The target is the protein component of bacterial ribonuclease P.

Target sequence: MDFGLVSEPEEAAPSSSAAGVRAGSASPRSGRQYLPLRGRESFADVFGTGVWRRQGGVTVVCGPGRDEVPAVGIVASRKKVGGAVQRNRARRRIRAALDCLRLQKGSYIVIASRQVLDAPFEVLVRWLEVTVKEESTRE

Starting nanobody, numbered sequentially along the chain: QVQLQESGGGLVQAGGSLRLSCKASGITVSTYNMTWYRQAPGKERELVALIVIDIGTTTVDSVKGRFTISRDNVQNTVYLEMNNLKPEDTAVYYCNARRPFRYVNYWGQGTQVTVSS

Every structure and binding effect described here is a computed prediction, and none has been measured.

What happens when the binder's CDR3 carries alanine in place of Arg99 and arginine in place of Pro100? The design ranks better than the start and becomes the parent, the best design so far, on which further replacements are made. Position 99 has no lasting target contact either way, and Arg100 rests against the target's Trp52, as proline did. The binder repositions: its Thr59 gains a backbone hydrogen bond to target Arg40, while its Val52, Ile55 and Thr58 leave target Phe3. Arginine can lie favorably across an aromatic ring, but neither replacement can be credited separately.

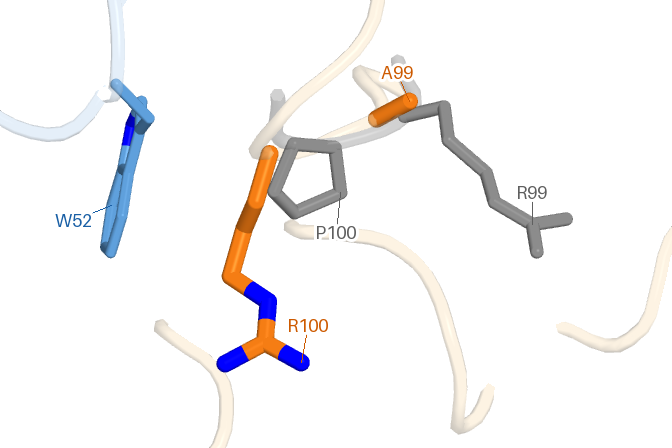
Arginine in place of Pro100 and alanine in place of Arg99, with target Trp52; in close-ups, old side chains are gray, new ones orange and target residues blue. In every panel, a dashed line is a polar contact in that particular model; the description keeps to bonds found in a majority of the models.

How does the binder fare with aspartate in place of Thr59 and asparagine in place of Arg100? It scores below the parent. Asp59, in CDR2, forms a salt bridge with target Arg40 where threonine made a backbone hydrogen bond, and Asn100 still touches target Trp52. As the binder shifts, its Lys64 leaves Arg40, and its Arg98 loses a hydrogen bond to the backbone of target Thr49. A new salt bridge does not guarantee a better design.

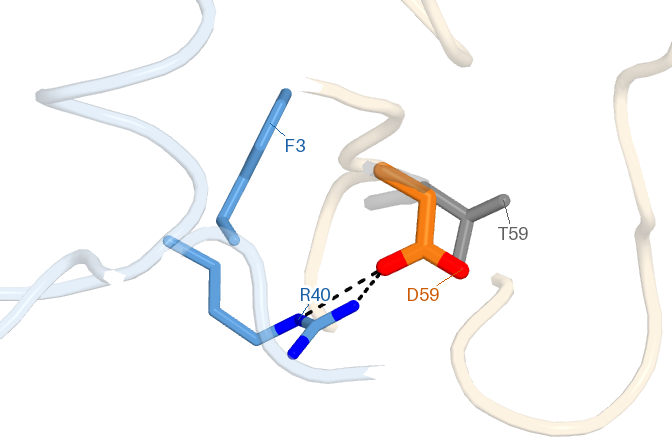
Aspartate in place of Thr59, with target Phe3 and Arg40.

What about isoleucine in place of Arg100, on its own? This replacement is predicted to be very harmful. Both side chains contact target Trp52, so the contacts do not explain the drop. Arginine's reach or its flat, charged tip may supply something a short, branched hydrocarbon cannot.

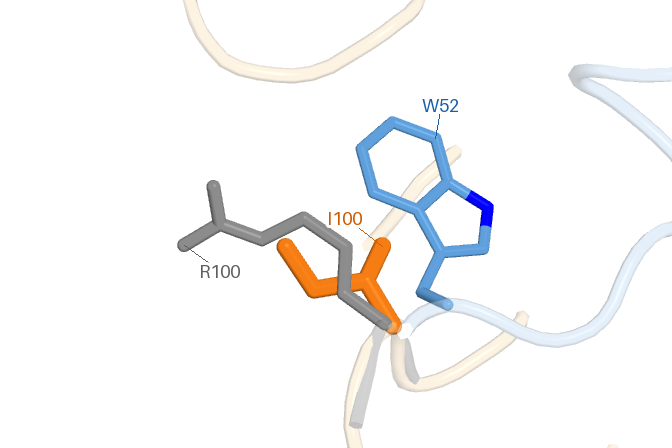
Isoleucine in place of Arg100, with target Trp52.

What follows from aspartate in place of Thr59 together with glycine in place of Phe101? The design ranks far worse, and no reliable binding arrangement emerges. In the parent, binder Thr59 bonds to target Arg40, and the CDR3 ring of Phe101 covers the target's strand residues Trp52, Arg53, Arg54 and Thr59. Glycine removes that cover and makes the loop more flexible, a plausible cause, though it is not tested alone.

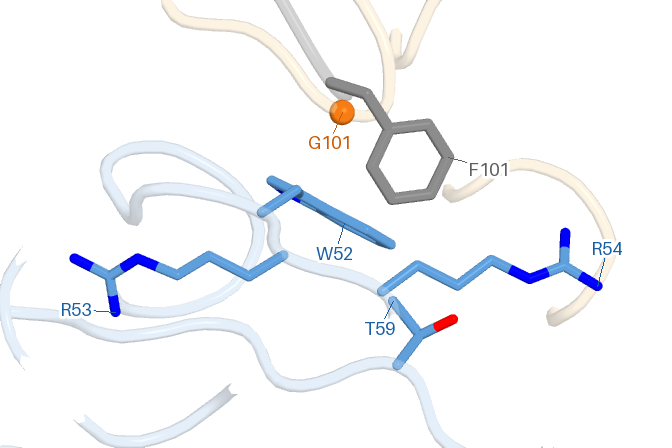
Glycine in place of Phe101, with target Trp52, Arg53, Arg54 and Thr59.

Where does a design with tyrosine in place of Thr57 and alanine in place of Arg100 stand? It stands below the parent in the ranking. In CDR2, Thr57 only grazes target Leu5 and Val6, whereas tyrosine lies against Asp2, Phe3 and Gly4 at the start of the target chain. Ala100 remains in touch with target Trp52. Losing arginine may outweigh the added contact, but the two effects cannot be separated.

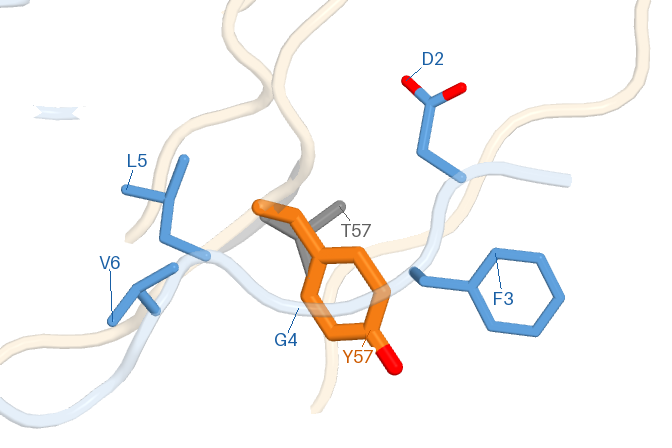
Tyrosine in place of Thr57, with target Asp2, Phe3, Gly4, Leu5 and Val6.

What does tyrosine in place of Thr58 do? It is predicted to be harmless, ranking about level with the parent, which is retained. At this CDR2 position threonine touches Ala44 of a target helix, and the larger ring also reaches Phe43 and Phe47. However, the binder moves, and its Thr59 loses the backbone hydrogen bond to target Arg40. Gain and loss may roughly cancel.

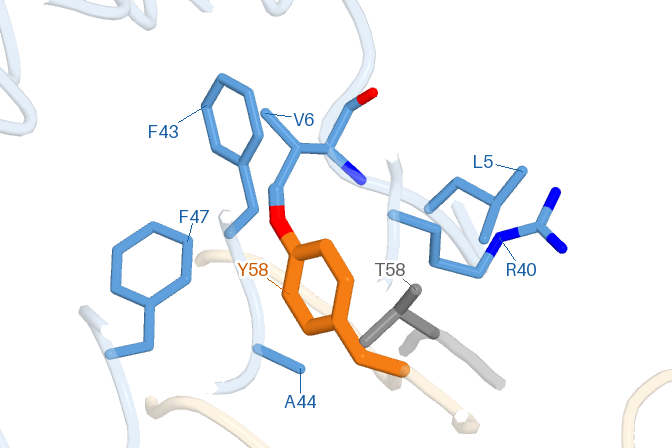
Tyrosine in place of Thr58, with target Leu5, Val6, Arg40, Phe43, Ala44 and Phe47.

How do leucine in place of Val52 and histidine in place of Arg98 work together? The design scores far below the parent and cannot be placed dependably on the target. The parent's Val52, in CDR2, sits against target Phe47 and Trp52. Its Arg98, in CDR3, hydrogen-bonds to the backbone of target Gly48, Thr49 and Gly50, at the end of the helix. Leucine may crowd the rings, histidine may be too short to make those bonds, or both.

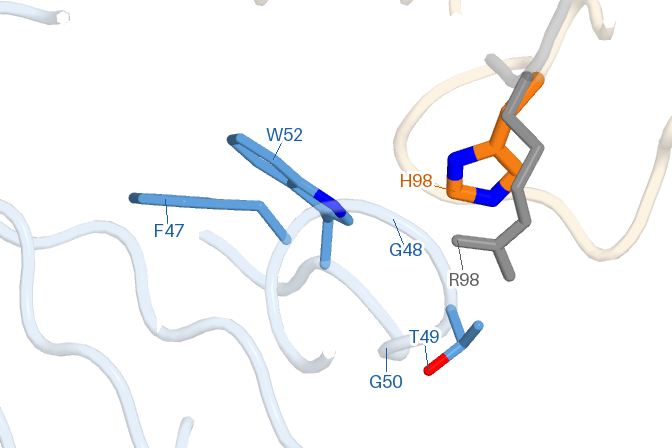
Histidine in place of Arg98, with target Phe47, Gly48, Thr49, Gly50 and Trp52.

What is the effect of isoleucine in place of Thr58? It is predicted to be helpful, and this design becomes the parent. Where threonine touched only target Ala44, isoleucine also meets Phe3, Arg40 and Phe47. The binder shifts, and its Asp61 no longer sits near the like charge of target Glu41. Isoleucine keeps threonine's branched shape without the hydroxyl, which probably suits this largely nonpolar patch; eased repulsion may contribute too.

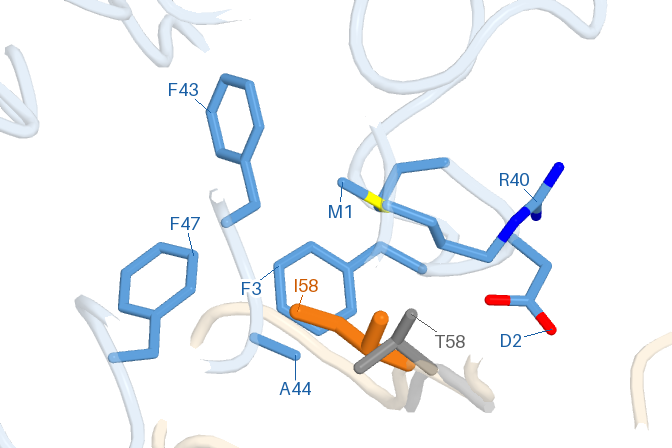
Isoleucine in place of Thr58, with target Met1, Asp2, Phe3, Arg40, Phe43, Ala44 and Phe47.

What comes of leucine in place of Asn33 and isoleucine in place of Val104? The pair is predicted to be strongly harmful. Asn33, in CDR1, only brushes target Phe47 and Trp52, while leucine settles against Trp52. Position 104, in CDR3, makes no persistent target contact before or after, and binder Asp54 gains a salt bridge to target Lys79. These apparent gains leave the result unexplained.

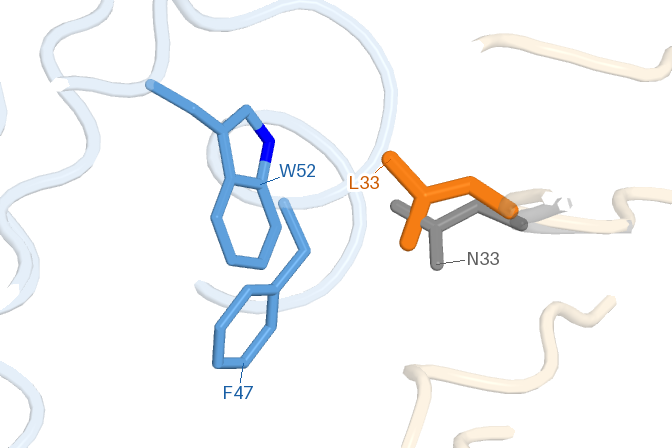
Leucine in place of Asn33, with target Phe47 and Trp52.

How does the design rank with phenylalanine in place of Leu50 and tyrosine in place of Arg100? It ranks far worse, with no trustworthy model of the complex. In the parent, Leu50 of CDR2 fits against target Ala44 and Phe47, and Arg100 against target Trp52. A rigid ring may be too bulky at position 50, though losing arginine could be enough to explain the outcome.

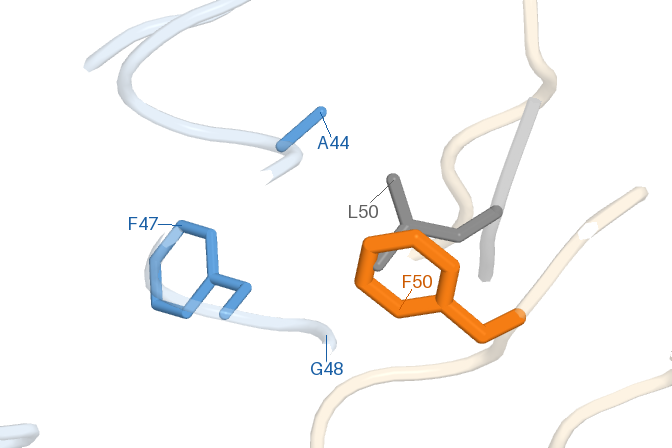
Phenylalanine in place of Leu50, with target Ala44, Phe47 and Gly48.

What if the binder has leucine in place of Ile55 and lysine in place of Arg100? This design scores below the parent. The binder shifts, and CDR2 position 55 trades target Phe3 for Phe47 and Val75 while keeping Ile111. Lysine preserves the positive charge and the contact with target Trp52, but lacks arginine's flat tip. Either of these conservative replacements could be responsible.

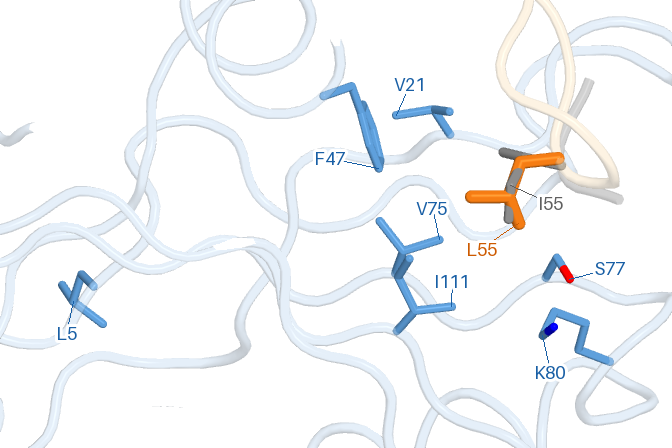
Leucine in place of Ile55, with target Leu5, Val21, Phe47, Val75, Ser77, Lys80 and Ile111.

What results from aspartate in place of Thr31 and isoleucine in place of Leu50? The design scores above the parent and takes over that role. Position 31, in CDR1, has no stable target contact with either side chain, and Ile50 meets target Ala44 and Phe47 just as leucine did. The contacts do not reveal the cause. Isoleucine might fit the helix more snugly, or aspartate might complement the arginine-rich target from a distance.

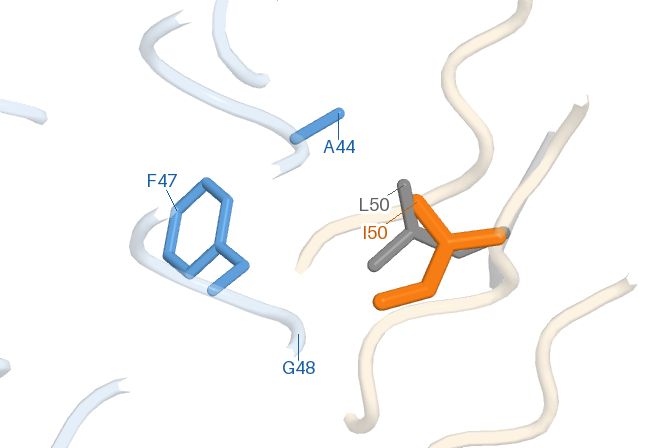
Isoleucine in place of Leu50, with target Ala44, Phe47 and Gly48.

How do alanine in place of Ile50 and asparagine in place of Arg100 compare with this parent? Together they are predicted to be very harmful. Ala50 loses the hold on target Ala44 and Phe47, while Asn100 still touches target Trp52. The binder moves, and its Tyr37 gains a hydrogen bond to the backbone of target Gly48. Alanine is probably too small to fill the space beside the helix, but the loss of arginine may share the blame.

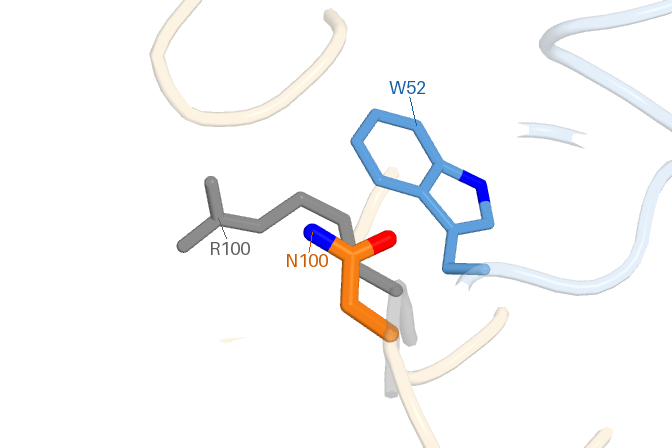
Asparagine in place of Arg100, with target Trp52.

What changes with glutamate in place of Ile58? The design ranks worse. In this parent, isoleucine lies against target Arg40, Phe43, Ala44 and Phe47. Glutamate keeps Arg40 and Ala44 and forms a salt bridge with the arginine, but loses both phenylalanines. The charge pair apparently does not repay the lost nonpolar contact.

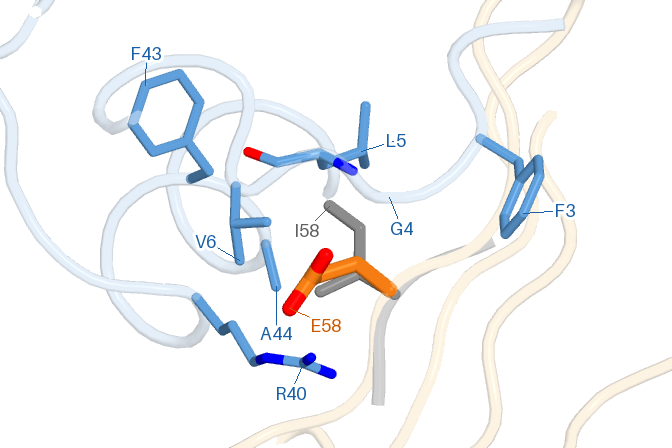
Glutamate in place of Ile58, with target Phe3, Gly4, Leu5, Val6, Arg40, Phe43 and Ala44.

What happens with tryptophan in place of Val52? The design scores far below the parent, and its position on the target becomes uncertain. The binder's valine nestles against the target's Phe47 and Trp52, where there is probably no room for a double ring. That reading also fits the earlier design with leucine here.

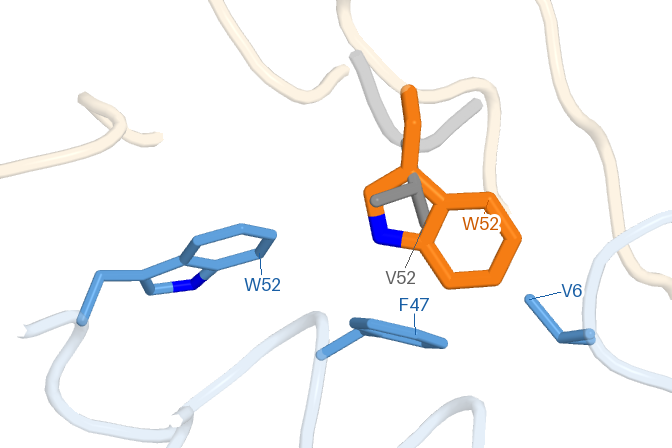
Tryptophan in place of Val52, laid onto the parent's pose, with target Val6, Phe47 and Trp52.

The best design overall carries Asp31, Ile50, Ile58, Ala99 and Arg100. It ranks far better than the start, and its interface is predicted with confidence.

Its sequence: QVQLQESGGGLVQAGGSLRLSCKASGITVSDYNMTWYRQAPGKERELVAIIVIDIGTITVDSVKGRFTISRDNVQNTVYLEMNNLKPEDTAVYYCNARARFRYVNYWGQGTQVTVSS

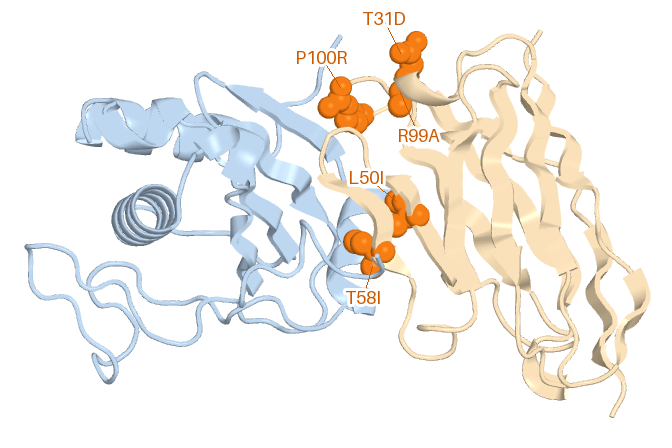
The whole final complex, with the target pale blue, the binder pale orange and side chains that differ from the start as orange spheres.

For this target, the predictions favor medium-sized nonpolar side chains against the helix face around Ala44 and Phe47, supplied by the binder's Leu47, Ile50 and Ile58. Binder position 52 appears to need something compact, such as valine, beside target Phe47 and Trp52, while Ile55 extends the nonpolar contact to target Ile111. In CDR3, the favored arrangement has Arg98 bonding to the target backbone from Gly48 to Gly50, Arg100 against target Trp52, and the ring of Phe101 over the neighboring strands. The evidence is most direct at binder positions 52, 58 and 100, where replacements are tested singly.

The predictions argue against bulk at position 52, against giving up Arg100, and against trading nonpolar contact at position 58 for a salt bridge to target Arg40. From paired replacements only, they also caution against an aromatic or very small side chain at position 50, and against removing Arg98 or Phe101.